# An antibody Fv against precorrin-2 dehydrogenase

The starting design is an antibody Fv set against a short helix and neighbouring strand of precorrin-2 dehydrogenase from Pseudomonadota. All structures here are modelled, and every effect on binding is a computed judgement of the interface rather than a measurement.

Target: MDHLPIFCQLRDRDCLIVGGGDVAERKARLLLEAGARLTVNALTFIPQFTVWANEGMLTLVEGPFDETLLDSCWLAIAGRSQPLTTIPSGDRSH

Starting Fv: VH: QVHLQQSGAELLRPGTSVKMSCKASGYTSKYDWMGWTKQRPGHGLEWIGDIFPEYGYVNYNEKFKGKATLTADKSSSTAYMQFSSLTSEDSAIYYCARSDVAVLGGPTFDYWGQGTSVTVSS VL: DIILTQDELSNPVTSGESVSISCRSSKSVEGYGGRNLLNWFLQRPGQSPQLLIYLVSNRASGVSDRFSGSGSGTDFTLEISRVKAEDVGVYYCQQSFRGLVTFGGGTKLEIK

Co-folded model of the target and the binder:
Amino acid sequence: MDHLPIFCQLRDRDCLIVGGGDVAERKARLLLEAGARLTVNALTFIPQFTVWANEGMLTLVEGPFDETLLDSCWLAIAGRSQPLTTIPSGDRSH
Amino acid sequence: QVHLQQSGAELLRPGTSVKMSCKASGYTSKYDWMGWTKQRPGHGLEWIGDIFPEYGYVNYNEKFKGKATLTADKSSSTAYMQFSSLTSEDSAIYYCARSDVAVLGGPTFDYWGQGTSVTVSS
Amino acid sequence: DIILTQDELSNPVTSGESVSISCRSSKSVEGYGGRNLLNWFLQRPGQSPQLLIYLVSNRASGVSDRFSGSGSGTDFTLEISRVKAEDVGVYYCQQSFRGLVTFGGGTKLEIK
Repeated sequence: MDHLPIFCQLRDRDCLIVGGGDVAERKARLLLEAGARLTVNALTFIPQFTVWANEGMLTLVEGPFDETLLDSCWLAIAGRSQPLTTIPSGDRSH
Repeated sequence: QVHLQQSGAELLRPGTSVKMSCKASGYTSKYDWMGWTKQRPGHGLEWIGDIFPEYGYVNYNEKFKGKATLTADKSSSTAYMQFSSLTSEDSAIYYCARSDVAVLGGPTFDYWGQGTSVTVSS
Repeated sequence: DIILTQDELSNPVTSGESVSISCRSSKSVEGYGGRNLLNWFLQRPGQSPQLLIYLVSNRASGVSDRFSGSGSGTDFTLEISRVKAEDVGVYYCQQSFRGLVTFGGGTKLEIK
């Protein structure tokens, strides 16, 4: 399996994470540090997500995966080991 | 619809404590934060703090640290605020207000209780 | 601390007029990802506050389209078109940068 490392400027880009667990939390932290406008969609969220939302750092969408969120995002990331259909090719770590 | 029902008015002496409650009902979320504000007669709104009842995480306005204590009982959907060492400056209406951080993007108080009037006799 | 300053309206407003209410912050309220965490409330006489506008410009559910919000950074405005008797009360702006909340001092709207 071939990998191409890329460097993305995510400042003020609309990004989506699907998932609300520990894996999603680690990915969300990286995206927030990069300055992304982050939306997180999940059935349930671990507490850190509600802390970030209460600080105004991201938007939560509670519920099953909502495909319409893809229409407004630049980048979508699976918050689990499994990729999403709209996630760009790239290095994944768990 | 969310309804917030606050405990009744209190008439108290200086130096005592008061604990007031705010019970939530209706279409609430387990991601709701409950905020508390103070409003003295003829004055504006002053944020005291908020609590995330699911895990008991609390933020305080620095002015009220040591004065206010926020707690919650998630099984009864009730938040509490205790004020200690009451003075006449504590005479005010105290509101609870919830924020659905999953919908409204932060501390955005979209439902408010009716207020609890506290009078500290001088 | 972030201080929100609201100016007083100089005179009671005539019914049917438009009015602008300003809110200025001592520091930017722009949060992570460029979001401005600025909300507007109306408190009618004898009532609890009511959310009007959240995140600068979004109307809360059931709020008339006569209310609109704008601004960024440190300067924010609430516009009320065709003012009605039911709009009488005190208008507060509120910020929540990094989860620390402050309210403006309020702007009283009266109709003559």

HC and LC mark the antibody's heavy and light chains, each numbered sequentially. HC CDR-H1 and CDR-H2 cover target F45 through N54, with hydrogen bonds from HC Y31 to the F45 backbone and HC W33 to T50. CDR-H3 reaches target A53, N54 and L60, while CDR-L1 lies along G56 to L58. Each mutant is built on and compared with the template, the best design so far.

## The HC loops along the helix

The first mutant is HC W33Y + HC G105P + LC V29I. HC W33 bonds to target T50 and covers V51 and N54, HC G105 grazes A53 and G56, and LC V29 makes no lasting contact. The combination is predicted to be harmful. No reliable pose emerges, so the cause is unclear, though proline could restrict CDR-H3.

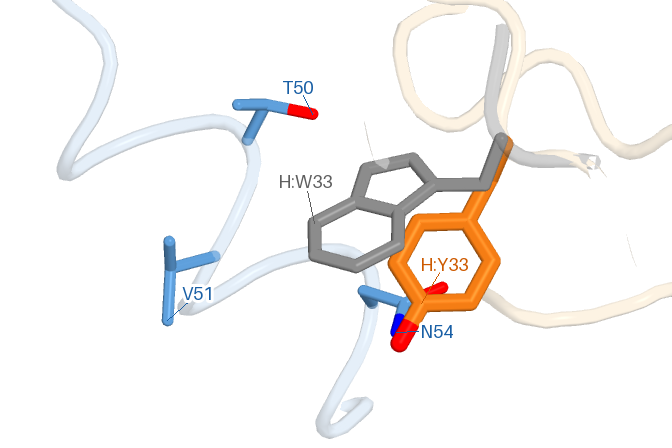
HC W33Y near target T50, V51 and N54, overlaid on the template's pose, with the old side chain gray, the new one orange and the target blue. Only one of the repeated predictions is pictured each time, with dashes for its possible hydrogen bonds; some don't hold up in repeat predictions, and the text doesn't count them.

HC Y55M + HC G105M replaces the ring resting on target P47 and the same CDR-H3 glycine. This mutant ranks lower and cannot be placed with confidence. Aromatic rings stack well against proline, which methionine may not match.

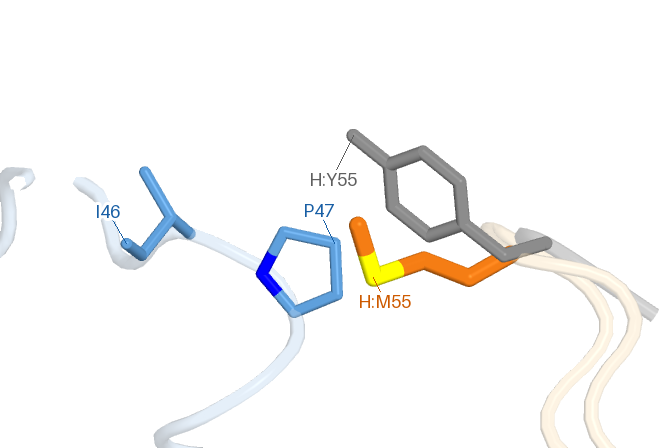
HC Y55M beside target I46 and P47, overlaid on the template's pose.

HC Y55W + HC V101H + HC G105S revisits both positions and changes the valine lying against target T50, A53 and N54. It ranks lower, and its placement is uncertain. Every mutant so far replaces HC G105, hinting that glycine matters there, although it never changes alone.

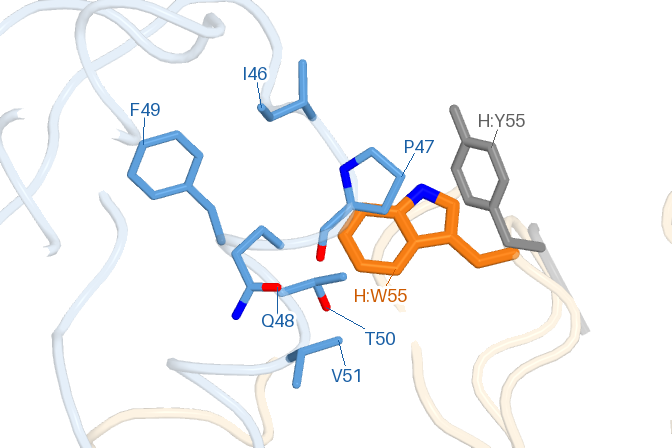
HC Y55W near target P47 and T50, overlaid on the template's pose.

## CDR-L1 and the rim

In LC R35G + LC L37R, the original arginine bonds to the target L58 backbone and the leucine covers G56. The pair is predicted to be harmful. The model finds no dependable pose; losing a hydrogen-bond donor while putting charge in a nonpolar contact may explain it.

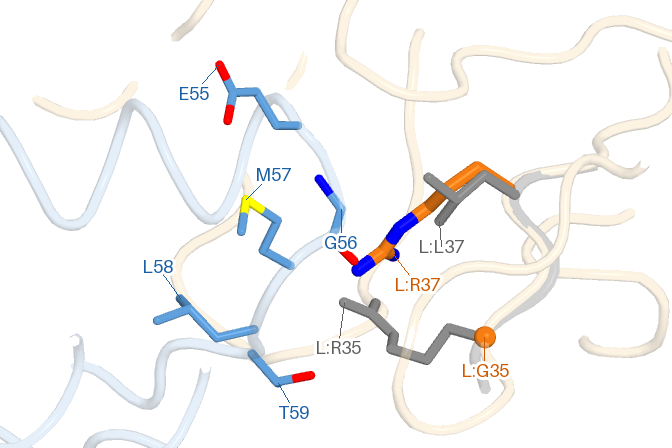
LC R35G + LC L37R along target G56 to L58, overlaid on the template's pose.

HC S29N + HC Y57W + LC G34L enlarges residues that respectively brush target E62, rest on V51 and skim D12. It ranks lower. Crowding is conceivable, but the pose is too uncertain to tell.

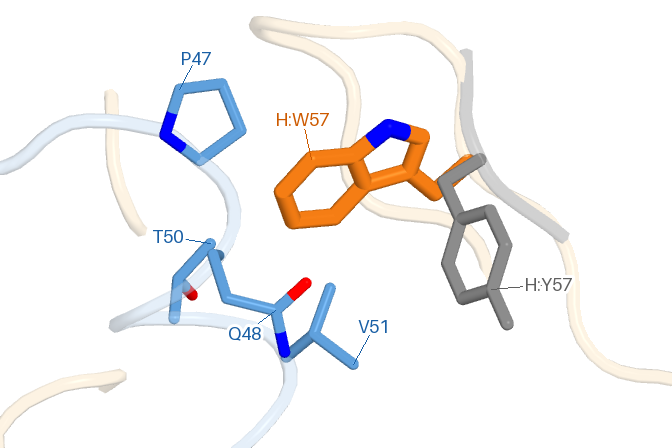
HC Y57W near target P47 and V51, overlaid on the template's pose.

Next comes HC W33Y + LC Y32H + LC R98G. Besides the tryptophan on the helix, it changes LC Y32, against target M57, and LC R98, just reaching E55. The prediction is harmful, with no trustworthy contacts to explain why.

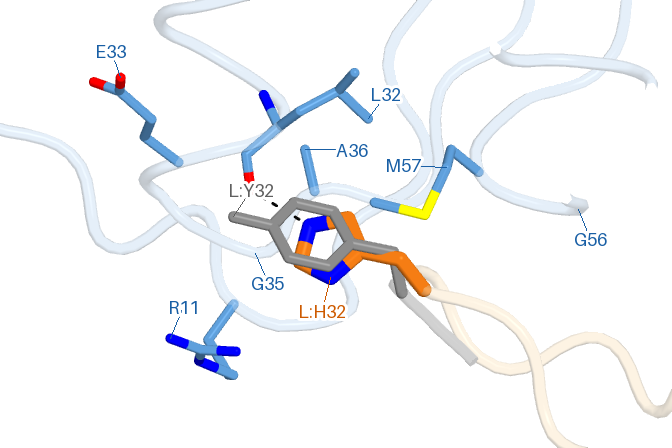
LC Y32H near target L32 and M57.

HC V103K + LC Y32R replaces a valine that grazes target L60 and the tyrosine on M57. The pair ranks higher and becomes the template. LC R32 keeps the M57 contact, while HC K103 has no stable partner. Added positive charge may suit nearby target acids, but the contacts do not explain the gain.

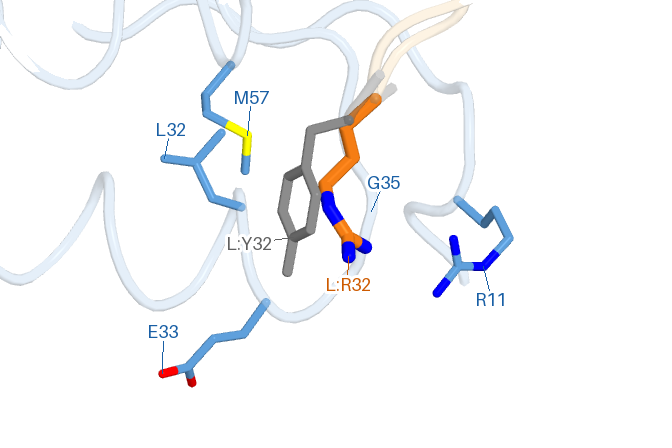
LC Y32R near target E33 and M57.

## The CDR3 backbones

HC L104G + LC R98G removes a leucine with no lasting contact and the arginine at the edge of target E55. This is predicted to be helpful, and both are kept. Backbone hydrogen bonds now join HC G104 to target L60, HC A102 to E62 and LC G98 to E55, and HC Y31 gains T44. The glycines probably let the loops approach closely, with CDR-H3 pairing along the target strand. LC R98G also appeared in a lower-ranking mutant, so its partners seem to matter.

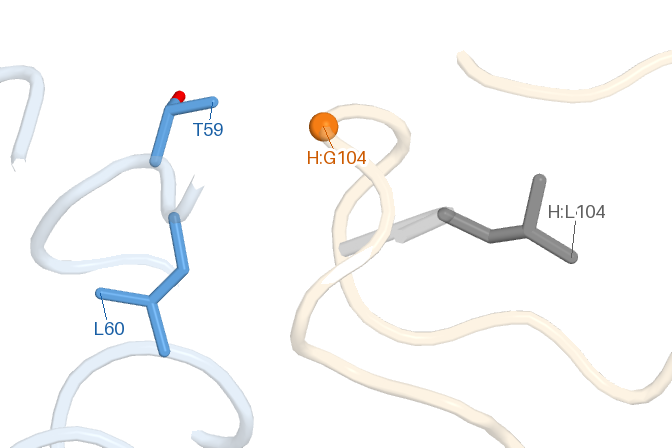
HC L104G beside target T59 and L60, with the previous binder overlaid on the new pose.

## Around target T50 and N54

In HC M34I + HC F52L + HC S99K, only the phenylalanine starts with steady contacts, to target P47 and T50. The mutant ranks higher and takes over as template. HC K99 hydrogen-bonds to target N54, while HC I34 stays out of contact and HC L52 and HC W33 loosen from T50. Lysine's reach to the N54 amide plausibly outweighs the lost packing.

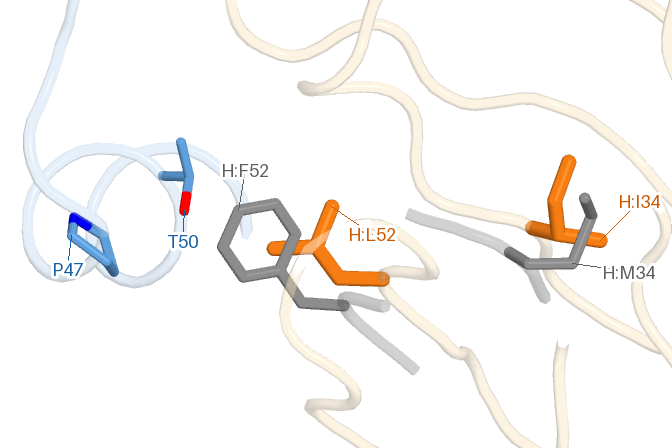
HC F52L + HC M34I, with target P47 and T50.

HC W33Y + HC Y57E + HC F109I changes the tryptophan now resting on target N54, the tyrosine over P47 and V51, and a phenylalanine without steady contact. The set is predicted to be helpful and is carried forward. HC Y33 keeps N54 and bonds to the T50 backbone; HC E57 only brushes the helix, and HC I109 stays clear. HC L52 settles onto target T50, and HC Y55 gains I46 and a bond to the F45 backbone. Slimmer residues may let the loops seat better. HC W33Y was in two lower-ranking mutants, so any benefit seems to depend on context.

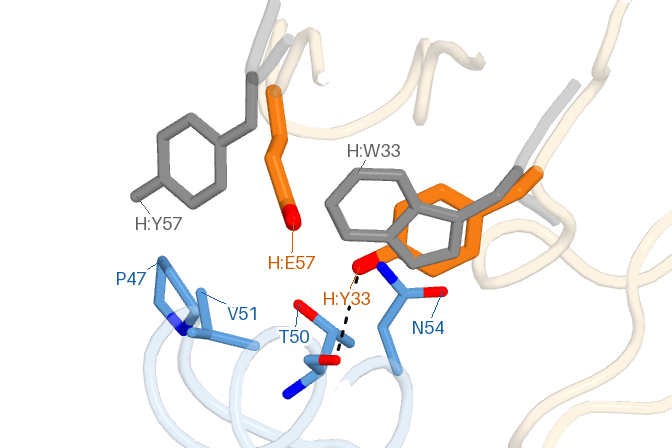
HC W33Y + HC Y57E facing target P47, T50, V51 and N54.

HC D50T + HC Y55I + HC K99V alters an aspartate grazing target N54, the tyrosine spanning F45 to P47, and the lysine bonded to N54. It ranks far lower. HC I55 retains only P47, HC V99 scarcely reaches N54, and HC T50 loses touch. The HC Y33 bond and HC L52 packing at target T50 also go. Short aliphatic side chains cannot supply the lost hydrogen bonds, a likely cause.

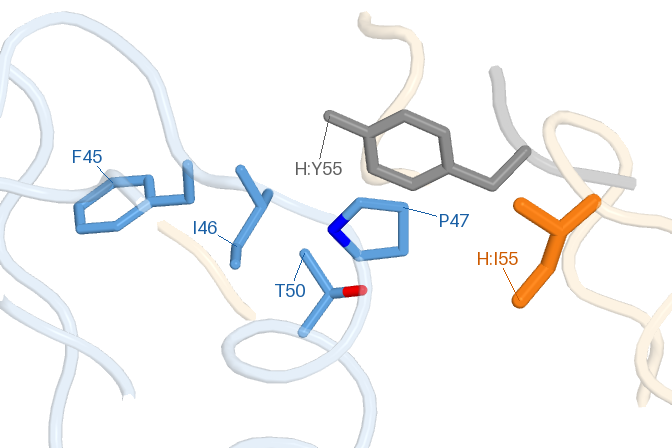
HC Y55I beside target F45, I46 and P47.

## CDR-H3 and the LC loops

HC A102G + HC K103V + LC F97W changes the alanine paired with target E62 and residues lightly touching L60 and E55. The result is predicted to be harmful. HC V103 and LC W97 remain marginal, while the backbone bonds to target E62 and L60 vanish. Another glycine may leave CDR-H3 too flexible to hold the strand.

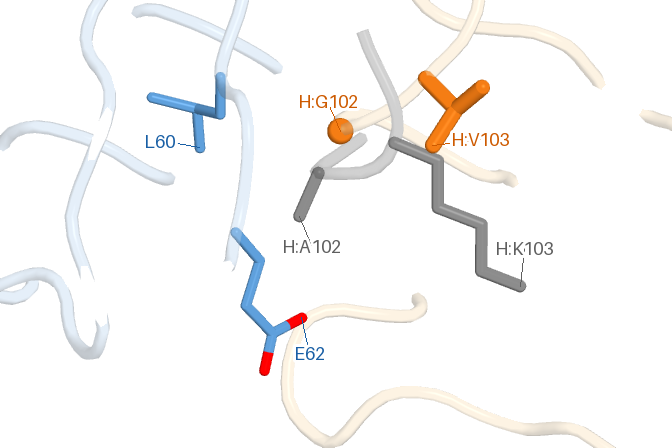
HC A102G + HC K103V beside target L60 and E62.

HC K99T + HC K103F + LC R32F removes the lysine bonded to target N54, the lysine skimming L60, and an arginine now only brushing L32, G35 and M57. This mutant ranks far lower. LC F32 packs against target L32 and M57, but HC F103 stays peripheral and HC T99 loses the N54 bond. The extra packing apparently cannot offset losing that bond, the positive charges, or both.

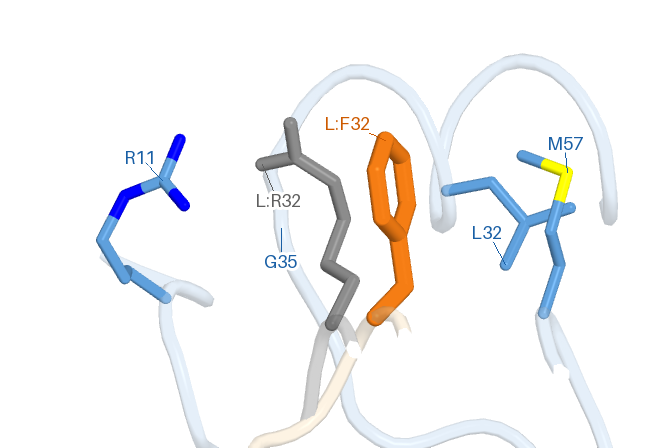
LC R32F near target L32 and M57.

HC D50N + LC G98L changes the aspartate near target N54 and the glycine bonded to E55. It is predicted to be very harmful. The Fv adopts a different pose, with LC L98 bonding through its backbone to target R29 and lying against L32 and E33, and HC N50 out of contact. Either mutation could destabilise the earlier fit.

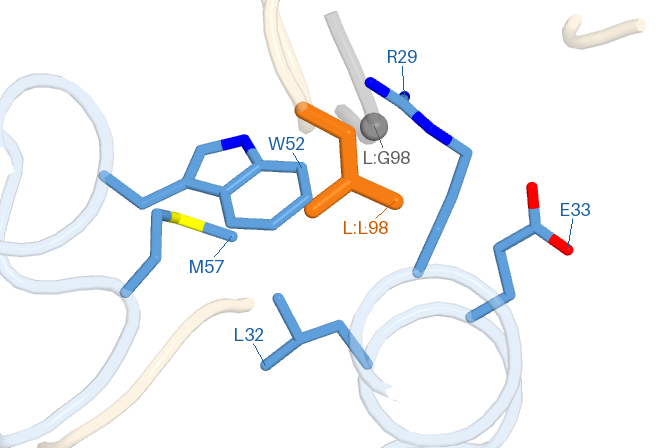
LC G98L near target R29, L32 and E33, with the previous binder overlaid on the new pose.

HC Y33R + LC G98L pairs that leucine with replacement of the tyrosine holding target T50 and N54. It ranks lower. HC R33 keeps N54 but loses the T50 backbone bond, a plausible cost. LC L98 retains the E55 bond, so leucine need not break it, which casts suspicion on HC D50N in the previous mutant.

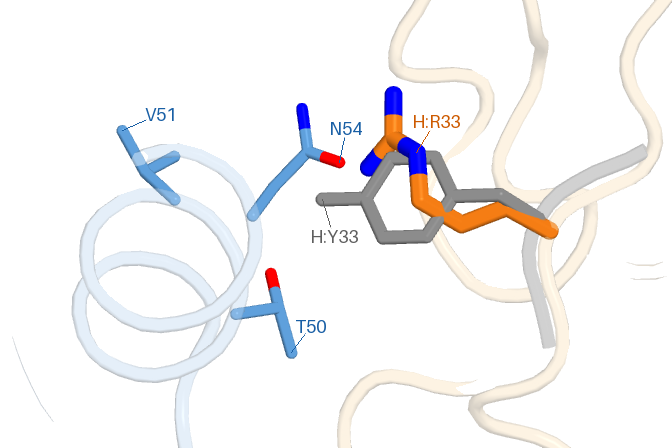
HC Y33R facing target T50, V51 and N54.

HC G105I + HC P107V + LC S96K changes residues in light contact with target T59, the end of the helix, and N54 and E55, respectively. The prediction is harmful, despite new contacts. HC I105 packs against target T59, LC K96 and HC D50 bond to N54, and HC Y33 and HC V101 gain T50. However, HC V107 loses contact, and the HC K99–N54 bond, HC S29–E62 bond and HC Y31–T44 packing disappear. The new lysine may compete with HC K99.

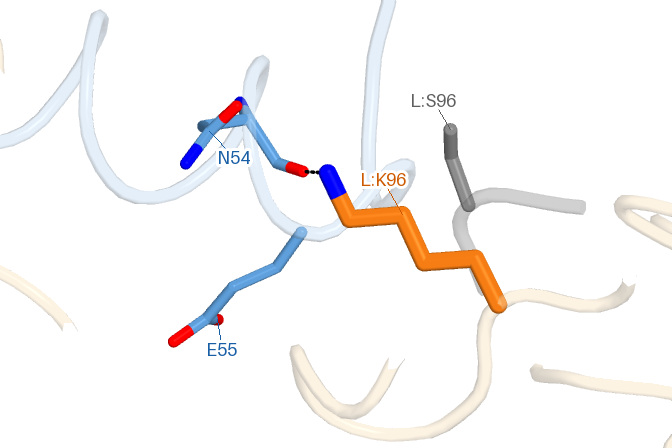
LC S96K beside target N54 and E55.

## What the target favors

The best design is the template established by HC W33Y + HC Y57E + HC F109I. It also carries HC M34I + F52L + S99K + V103K + L104G and LC Y32R + R98G, ranks far higher than the start, and has a confidently predicted interface.

Final Fv: VH: QVHLQQSGAELLRPGTSVKMSCKASGYTSKYDYIGWTKQRPGHGLEWIGDILPEYGEVNYNEKFKGKATLTADKSSSTAYMQFSSLTSEDSAIYYCARKDVAKGGGPTIDYWGQGTSVTVSS VL: DIILTQDELSNPVTSGESVSISCRSSKSVEGRGGRNLLNWFLQRPGQSPQLLIYLVSNRASGVSDRFSGSGSGTDFTLEISRVKAEDVGVYYCQQSFGGLVTFGGGTKLEIK

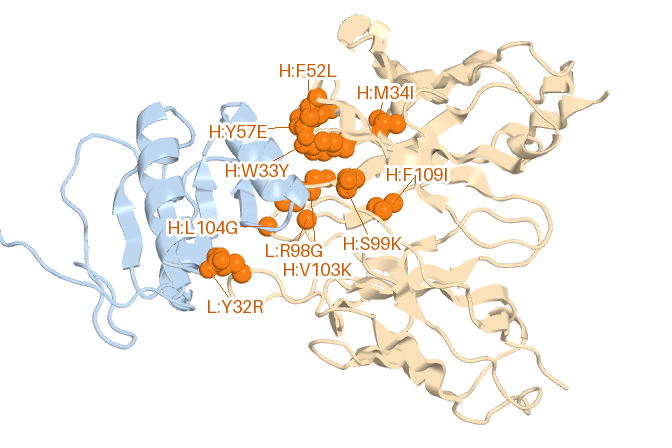
The final complex, with the target pale blue, the binder pale orange and side chains that differ from the start as orange spheres.

Along target T44 to N54, the predictions favor tyrosines at HC 31, 33 and 55, combining packing with bonds to the target backbone, supported by nonpolar HC L52 and HC V101. Target N54 favors a long donor, HC K99, with HC D50 retained nearby.

Elsewhere they favor small residues that allow backbone pairing: HC A102 with target E62, HC G104 with L60 and LC G98 with E55. HC S29 bonds to target E62, LC R35 to T59 and the LC G33 backbone to R37.

They disfavor shortening HC K99, replacing HC D50, Y55 or G105, adding a second lysine at target N54, and trading the basic HC K103 and LC R32 for hydrophobic residues. Since every mutant combines mutations, these preferences remain inferences.